# Side-chain swaps in a nanobody against a HEPN domain protein

The target was a HEPN domain-containing protein from a Saprospiraceae bacterium.

Target sequence: MLTKQGHIDYWLKAGHESWDSAEFCYKGGRNVDALFFYCLAVEKYLKANFVLDNIQNLAPRIHELQAIYSQTEIQLEPELIDYLDNVNRWNLEGRYPDFKFSLHKLATADYMKNHLVKLNKLRICLLERL

Starting nanobody, numbered sequentially rather than by an antibody scheme: EVQLVESGGGLVQPGGSLRLSCAASGSTFGIDYKAWYRQAPGKGRELVAGIFSDGDTKYADSVKGRFTISRDNAKNTLYLQMNSLRPEDTAVYYCAFLDIPSGSPRPYRYWGQGTLVTVSS

Structure prediction before any mutation:
């Protein structure tokens, strides 16, 4: 179905699938891969909100989370707005091998635990309007 | 399942106060987010205040400093203390609980029936 709600449901389902992939990677000890999939889930939830808030149903083909956010009517607290940039960095792995190596060292159990608290709040805020 | 019943609405003069309650029945264990929304005549629904499972809160800019969201987990009750009420706060107020089960393609939202708040001299 190509309705506006059908487009929203597509991005929501895709976001949930990426989130489930992140959870699977995390439970398996693959922290860097988990962070990548968490970023993808956030991007897809933002695109669902884009479709909700705009006349056109085709979400922009961009990966910059702030740019997608700016085209939505979501009201995030400033801390979570800034946090979108942190989340976005997890998707830069393929262009910067030294960055992926550094993120692997940074992504300790404590790092994951702290970020999952913020990620869960962000997820709630992205989903509350949908 | 969860059922929500709001109470505490009514007619109040500008500058007055009201306390809204939302009594929940059923299991609320695992609810990720609880919130108050409102809908004024001729307008869409808007967030008023929310409280996360860890106790962190968020507020719409129009109500910051005047409204306080709180909860009593032992009574399965969500509250909204509304002070310094203004005519623009006139709306039907709804409580909502958001449940995002792991692996679900869609969050579950539980809504109450709403309680009317009218602020008029």
């Amino acid at each position: 179905m190509l309705t506006k709600q059908g487009h929203i449901d597509y991005w929501l389902k895709a976001g949930h699938e990426s989130w489930d992939s992140a959870e699977f990677c995390y439970k398996g000890g693959r922290n860097v891969d988990a962070l990548f999939f968490y970023c993808l889930a956030v991007e897809k939830y933002l695109k669902a909100n884009f479709v909700l808030d705009n006349i056109q149903n085709l979400a922009p083909r961009i990966h910059e989370l702030q740019a997608i956010y700016s085209q939505t009517e979501i009201q995030l607290e400033p801390e979570l707005i800034d946090y979108l940039d942190n989340v976005n960095r997890w998707n830069l792995e393929g262009r910067y091998p030294d960055f992926k190596f550094s993120l692997h060292k940074l992504a300790t159990a404590d790092y994951m635990k702290n970020h999952l608290v913020k990620l869960n709040k962000l997820r709630i805020c992205l989903l509350e309007r949908l | 399942e969860v059922q929500l019943v709001e109470s505490g609405g009514g007619l109040v003069q500008p500058g007055g106060s009201l306390r809204l309650s939302c009594a929940a029945s059923g299991s609320t264990f695992g609810i990720d987010y609880k919130a108050w929304y409102r809908q004024a005549p001729g307008k869409g629904r808007e967030l008023v205040a929310g409280i996360f499972s860890d106790g962190d809160t968020k507020y719409a800019d129009s109500v910051k400093g005047r409204f306080t969201i709180s909860r009593d987990n032992a009574k399965n009750t969500l509250y909204l203390q509304m002070n310094s009420l203004r005519p623009e706060d006139t709306a039907v107020y709804y409580c909502a609980f958001l449940d995002i089960p792991s692996g679900s393609p869609r969050p579950y939202r539980y809504w109450g029936q709403g309680t009317l708040v009218t602020v008029s001299s």

All structures and binding effects described here were predicted by computation, and none was measured.

1. The first mutant combined Tyr33Glu in CDR1 with Leu98Ser and Ile100Tyr in CDR3. Tyr33 had rested against target Ile124 and Glu128, hydrogen-bonding to the latter. Leu98 had grazed Ile124, and Ile100 had contacted target Arg123, Ile124 and Leu127. The result was a large predicted loss, and the starting design remained the current lead. No reliable binding geometry emerged. A carboxylate near Glu128 and poorer nonpolar cover for Ile124 were plausible causes, though no single swap could be blamed.

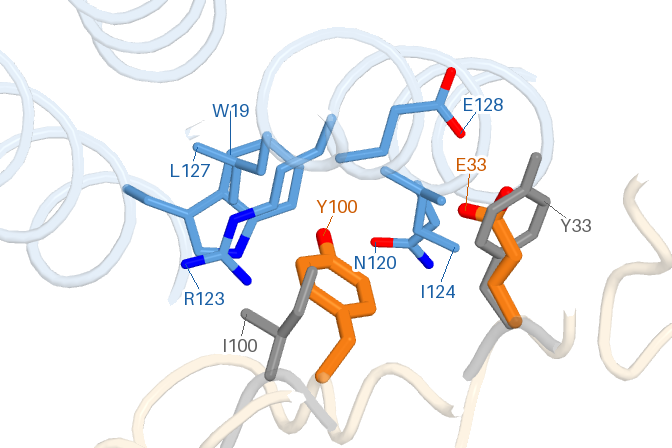
Ile100Tyr and Tyr33Glu overlaid on the earlier pose near target Arg123, Ile124, Leu127 and Glu128, with old side chains gray, new ones orange and target residues blue. Throughout, dashed lines are the polar contacts of just the one model drawn; the text goes by what most predictions agree on, which may be fewer bonds.

2. Ile100Leu, Ser104Arg and Pro105Val all altered CDR3. Ile100 had lain against target Arg123, Ile124 and Leu127, while Ser104 had brushed target His16 and Pro105 had made a backbone hydrogen bond to it. This mutant was superior by the score and became the current lead. Leu100 kept only Leu127, and Arg104 still just reached His16. Val105 preserved the hydrogen bond and added packing against target Asp9 and Leu12. Binder Leu98 and Pro101 gained contact with target Glu128 and His16, respectively, while binder Asp32 left Ile124. Broader coverage of the helix bearing Leu12 may have driven the gain.

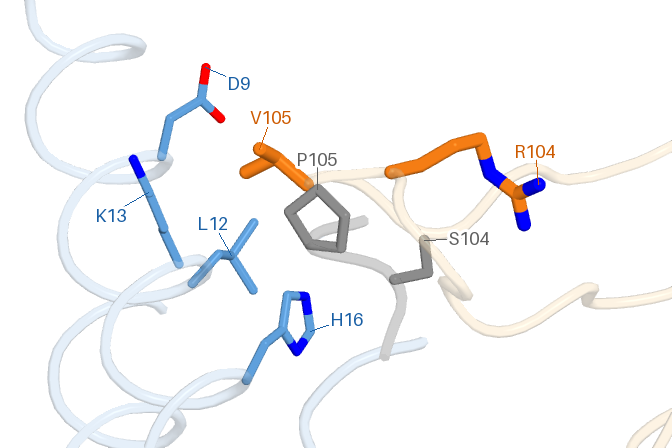
Pro105Val and Ser104Arg beside target Asp9, Leu12, Lys13 and His16.

3. Gly103Ser and Tyr108Ile replaced CDR3 residues that had no persistent target contact in the current lead. The mutant was predicted to bind more weakly and was set aside. Ser103 grazed target His16, but binder Pro101 lost its packing there, and binder Val105 lost target Asp9 and Leu12. The swaps probably disturbed the shape of the loop.

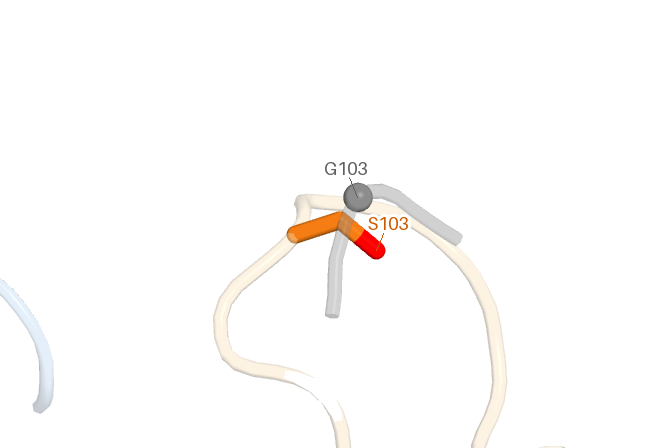
Gly103Ser, with no target residue close enough to draw.

4. Thr28Ile and Tyr33His in CDR1 accompanied Lys58Arg in CDR2. Thr28 had made no lasting contact, Tyr33 had engaged target Ile124 and Glu128, and Lys58 had formed a salt bridge with Glu128. Predicted binding was essentially unchanged, so the current lead stayed. His33 retained only Ile124, and Arg58 kept the bridge. Binder Asp32, Leu100 and Pro107 picked up target Ile124, Arg123 and Leu130, respectively, while binder Arg109 lost hydrogen bonds to the target backbone at Leu127 and Leu130. These changes may have cancelled out.

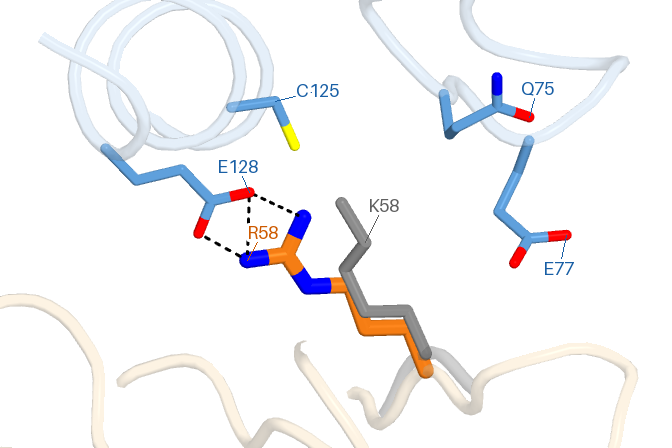
Lys58Arg among target Gln75, Glu77, Cys125 and Glu128.

5. Tyr33His was next made alone, removing the phenol that lay against target Ile124 and hydrogen-bonded to Glu128. By the score it was far inferior, and it was dropped. The nanobody could not be placed with confidence. The shorter histidine probably held Glu128 less well, a deficit that the accompanying swaps in mutant 4 had apparently offset.

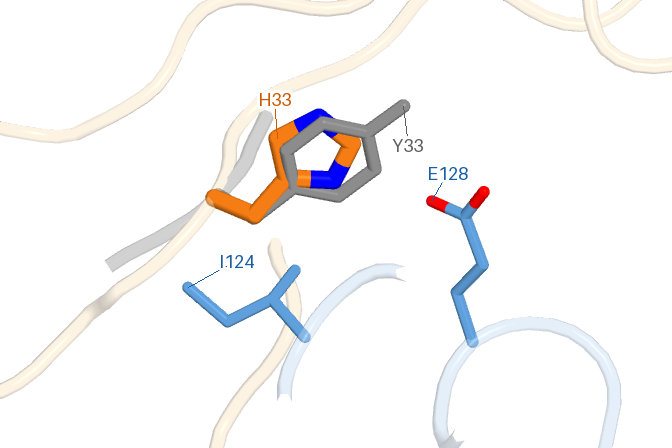
Tyr33His next to target Ile124 and Glu128.

6. Tyr33His and Lys58Arg were then joined by Arg109Leu in CDR3. All three old residues had touched target Glu128, with Tyr33 also covering Ile124 and Arg109 hydrogen-bonding to the target backbone at Leu127, Glu128 and Leu130. A predicted gain made this the current lead. His33 lay against Ile124, Arg58 bridged to Glu128, and Leu109 scarcely reached Glu128. Binder Asp32 and Pro107 gained Ile124 and Leu130, respectively, while binder Phe52 lost target Cys125. Both mutants that tolerated His33 carried Arg58, suggesting that its broad guanidinium group compensated at Glu128.

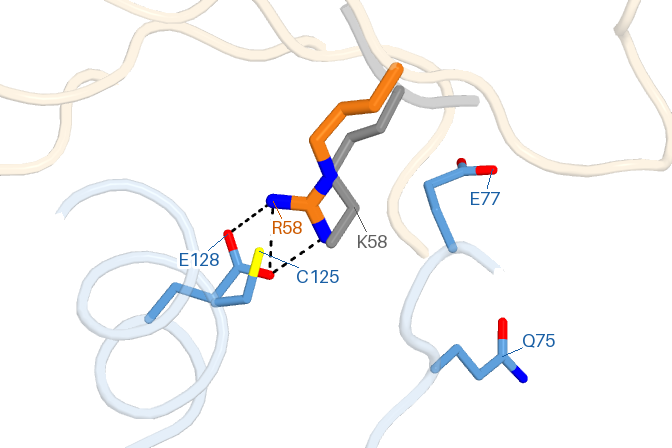
Lys58Arg with target Gln75, Glu77, Cys125 and Glu128.

7. Phe52Glu and Asp56Tyr in CDR2 came with Arg104Lys in CDR3. Phe52 had covered target Lys121 and Ile124, Asp56 had formed a salt bridge with Lys121, and Arg104 had skimmed target His16. Binding was predicted to be much weaker, and the swaps were discarded. No dependable complex was obtained. Losing both an aromatic surface and an established charge partner around Lys121 was a likely cause.

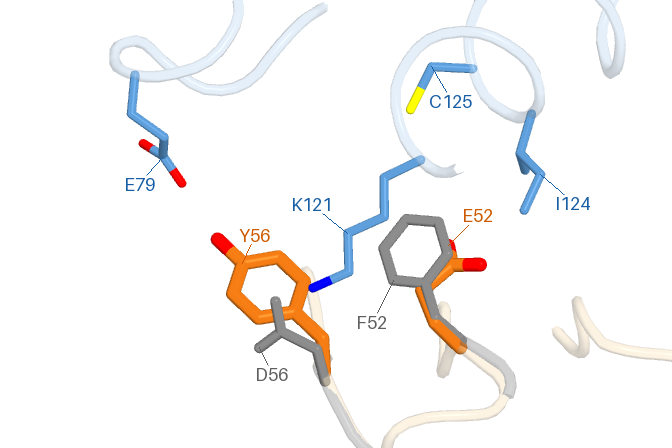
Asp56Tyr and Phe52Glu overlaid on the earlier pose near target Glu79, Lys121, Ile124 and Cys125.

8. Asp32Asn in CDR1 was combined with Asp56Ser and Arg58Asp in CDR2. Asp32 had leaned on target Ile124, while Asp56 and Arg58 had paired with target Lys121 and Glu128, respectively. A large predicted loss left the current lead in place. The binding geometry was uncertain, but the swaps removed the charges needed for both salt bridges, and Asp58 probably repelled Glu128.

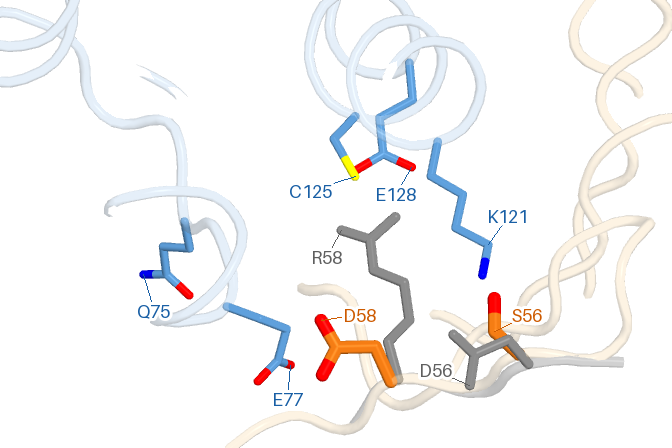
Arg58Asp and Asp56Ser overlaid on the earlier pose near target Glu77, Lys121 and Glu128.

9. Tyr108Ile alone exchanged an aromatic CDR3 residue, with no regular target contact, for a branched aliphatic one. It proved far inferior by the score and was not kept. Ile108 also stayed off the target. Binder Leu100 gained target Ile124, but binder Pro101 and Pro107 lost target His16 and Leu130. In this background, the tyrosine may have braced the loop.

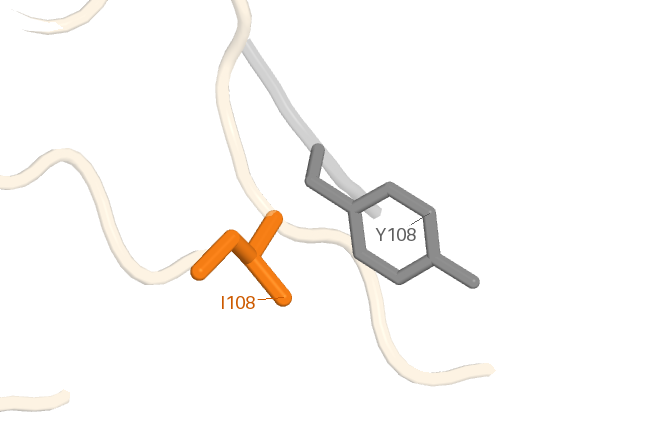
Tyr108Ile, with no target residue within drawing range.

10. Asp54Gly and Tyr59Ala in CDR2 were made with Leu98Tyr in CDR3. Asp54 had formed a salt bridge with target Lys121, Tyr59 had brushed target Glu77, and Leu98 had rested on target Ile124. The mutant was predicted to bind far more weakly and was abandoned. Its placement was unreliable. The missing carboxylate, a looser CDR2 or crowding by Tyr98 could each have contributed.

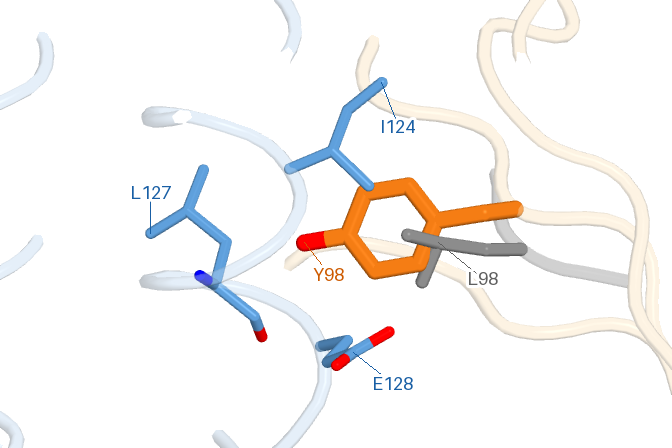
Leu98Tyr near target Ile124, Leu127 and Glu128.

11. Gly103Ser alone added a small side chain at a CDR3 position without sustained target contact. The outcome was a predicted loss, so glycine stayed. Ser103 found no lasting partner, and the contacts offered no explanation. The loop may have needed backbone angles that glycine adopts more easily.

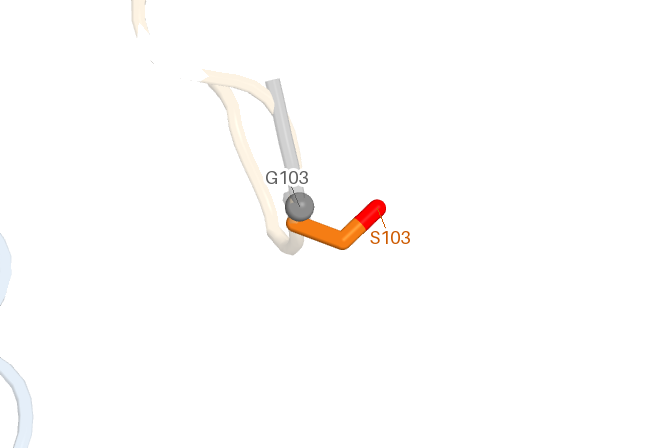
Gly103Ser, with no target residue near enough to show.

12. Phe52Ile and Val105Met changed nonpolar residues in CDR2 and CDR3. Phe52 had lain across target Lys121 and Ile124, and Val105 had contacted target Asp9, Leu12 and His16. The pair was far inferior by the score and was rejected. No trustworthy arrangement of the complex resulted. Isoleucine may have been a poor substitute for the flat ring, or methionine too long for its site.

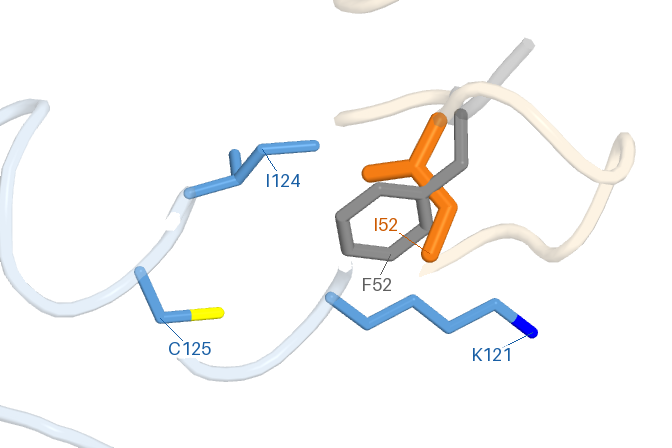
Phe52Ile overlaid on the earlier pose beside target Lys121, Ile124 and Cys125.

13. Ser102Lys put a positive charge in CDR3, where serine had made no consistent target contact. This mutant was predicted to bind more tightly and became the current lead. Lys102 formed no stable contact either, leaving the gain unexplained. Longer-range attraction to acidic target residues was one possibility.

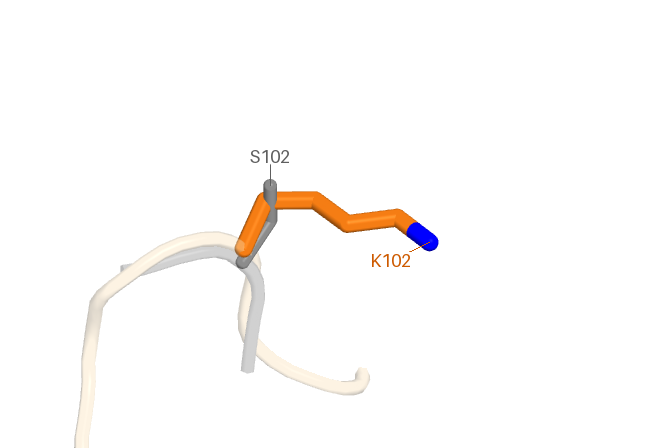
Ser102Lys, with no target residue close enough to draw.

14. Asp32Trp enlarged a CDR1 residue that touched target Ile124, and Val105Gly removed the CDR3 side chain lying against target Asp9 and Leu12. The predicted loss was large, and neither swap was retained. The complex could not be modelled reliably. Tryptophan may have crowded the interface, while glycine would have given up packing and loosened the loop.

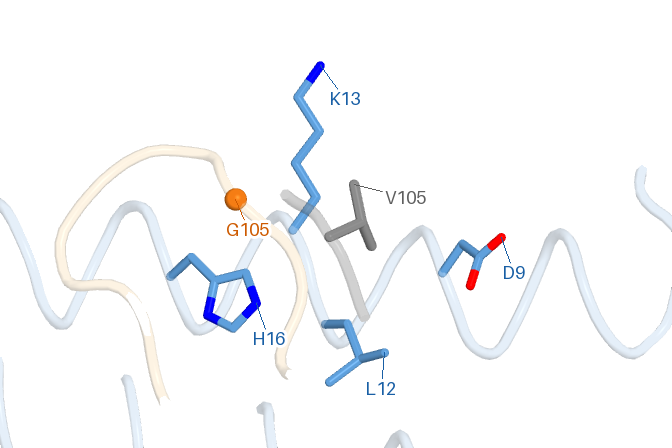
Val105Gly overlaid on the earlier pose near target Asp9, Leu12, Lys13 and His16.

15. Arg58Thr alone replaced the CDR2 residue that formed a salt bridge with target Glu128. Much weaker binding was predicted, and arginine stayed. No convincing binding geometry was found. Short, neutral threonine could not supply the bridge made by lysine or arginine, which suggested that this position needed a long, positive side chain.

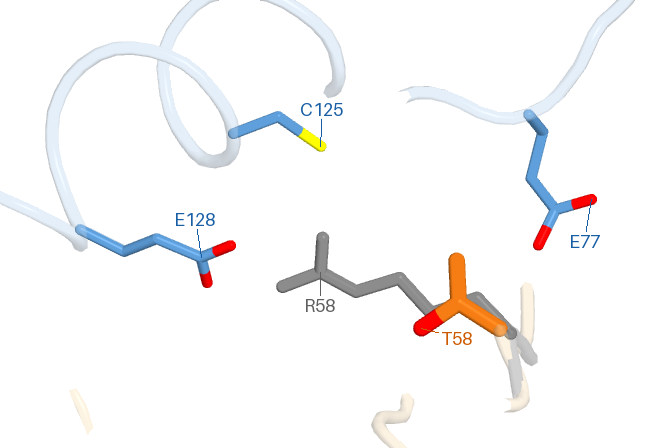
Arg58Thr overlaid on the earlier pose beside target Glu77, Cys125 and Glu128.

16. Thr28Ile, Ser53Asp and Tyr108Ile changed one residue in each CDR, none in regular contact with the target. The mutant was inferior by the score, and the current lead stood. The new side chains also lacked steady partners, although binder Leu98 gained packing against target Ile124. The contacts did not account for the loss.

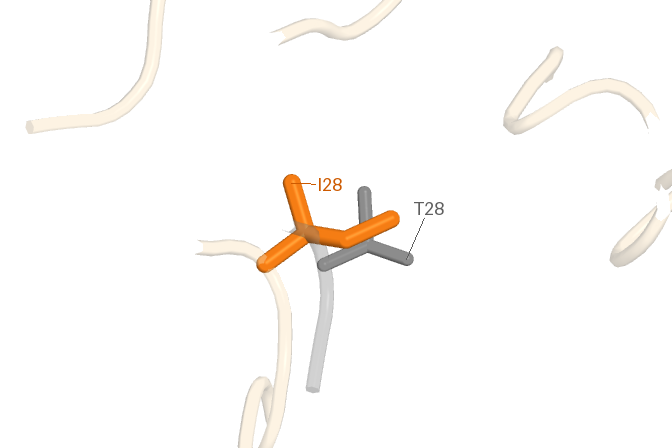
Thr28Ile, with no target residue within drawing range.

17. Arg104His altered a CDR3 residue that only grazed target His16. It brought a large predicted loss and was not carried forward. His104 grazed the same residue, and binder Leu98 gained contact with target Ile124, so the contacts gave no clear reason. Arginine's charge or its influence on the loop may have mattered.

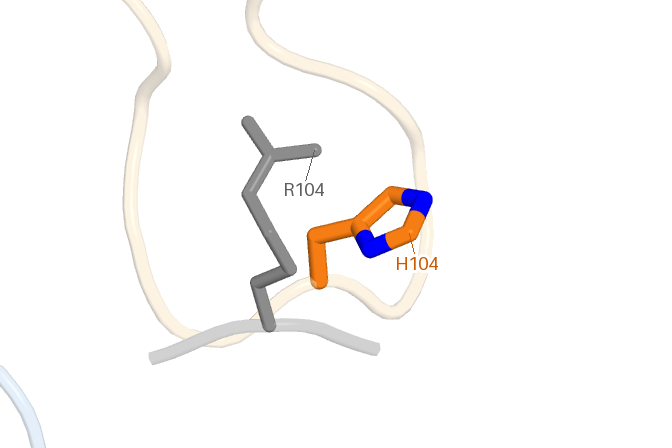
Arg104His, with the old binder overlaid on the new pose and no target residue close enough to draw.

18. Phe29Ser in CDR1 was paired with Tyr108Ile in CDR3, replacing two aromatic residues without lasting target contacts. The mutant was superior by the score and became the current lead. Neither new residue engaged the target, so any benefit was presumably indirect. Tyr108Ile had appeared only in predicted losses before, and Ser29 may have changed how the loops accommodated it, but Phe29Ser was never tested alone.

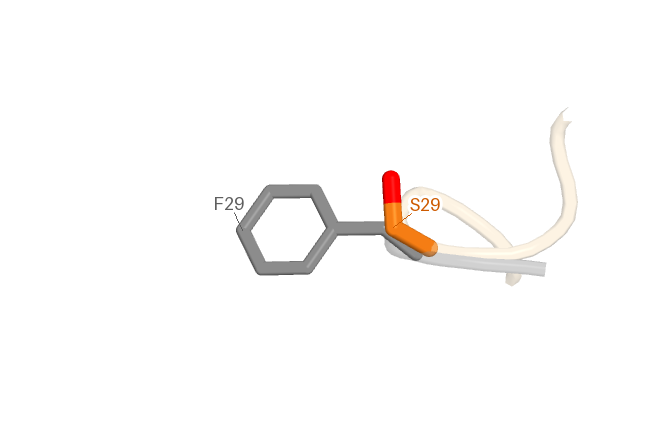
Phe29Ser, with no target residue near enough to show.

Mutant 18 was the best design overall and was predicted to bind far more tightly than the starting nanobody, with a confidently modelled interface. It carried Phe29Ser, Tyr33His, Lys58Arg, Ile100Leu, Ser102Lys, Ser104Arg, Pro105Val, Tyr108Ile and Arg109Leu.

Final sequence: EVQLVESGGGLVQPGGSLRLSCAASGSTSGIDHKAWYRQAPGKGRELVAGIFSDGDTRYADSVKGRFTISRDNAKNTLYLQMNSLRPEDTAVYYCAFLDLPKGRVRPILYWGQGTLVTVSS

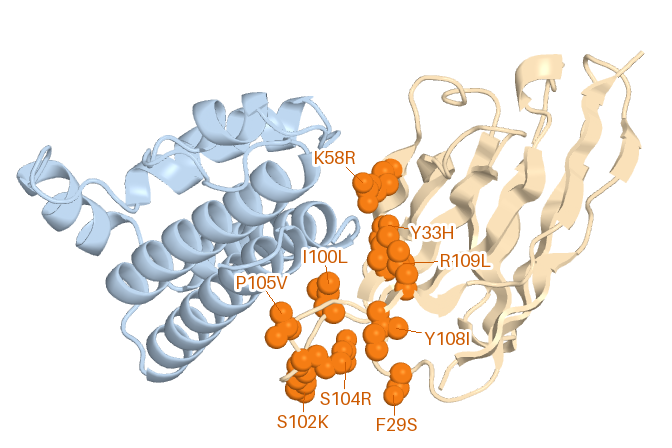
The whole final complex, with the target pale blue, the binder pale orange and side chains that differ from the start as orange spheres.

The predictions favored a binder that covered target Ile124 and matched the charges on either side of it. Binder Asp32, His33 and the aromatic Phe52 supplied the cover. The acidic Asp54 and Asp56 paired with target Lys121, and the long, positive Arg58 paired with target Glu128. Histidine at binder position 33 was tolerated only alongside that arginine. Framework Lys64 added a salt bridge to target Glu77.

In CDR3, the predictions favored modest nonpolar side chains: Leu98 against target Glu128, Leu100 and Pro107 around target Leu127 and Leu130, Pro101 against target His16, and Val105 against target Asp9 and Leu12. Binder Arg106 supplied a positive partner for Asp9. Lys102, Gly103 and Arg104 were preferred in the loop despite little direct contact.

The clearest things to avoid were a short, neutral residue at binder position 58, serine at 103 and histidine at 104. Removing the CDR2 carboxylates, replacing Phe52 or Val105, and placing acids near target Glu128 were also disfavored, although that evidence came only from combined swaps.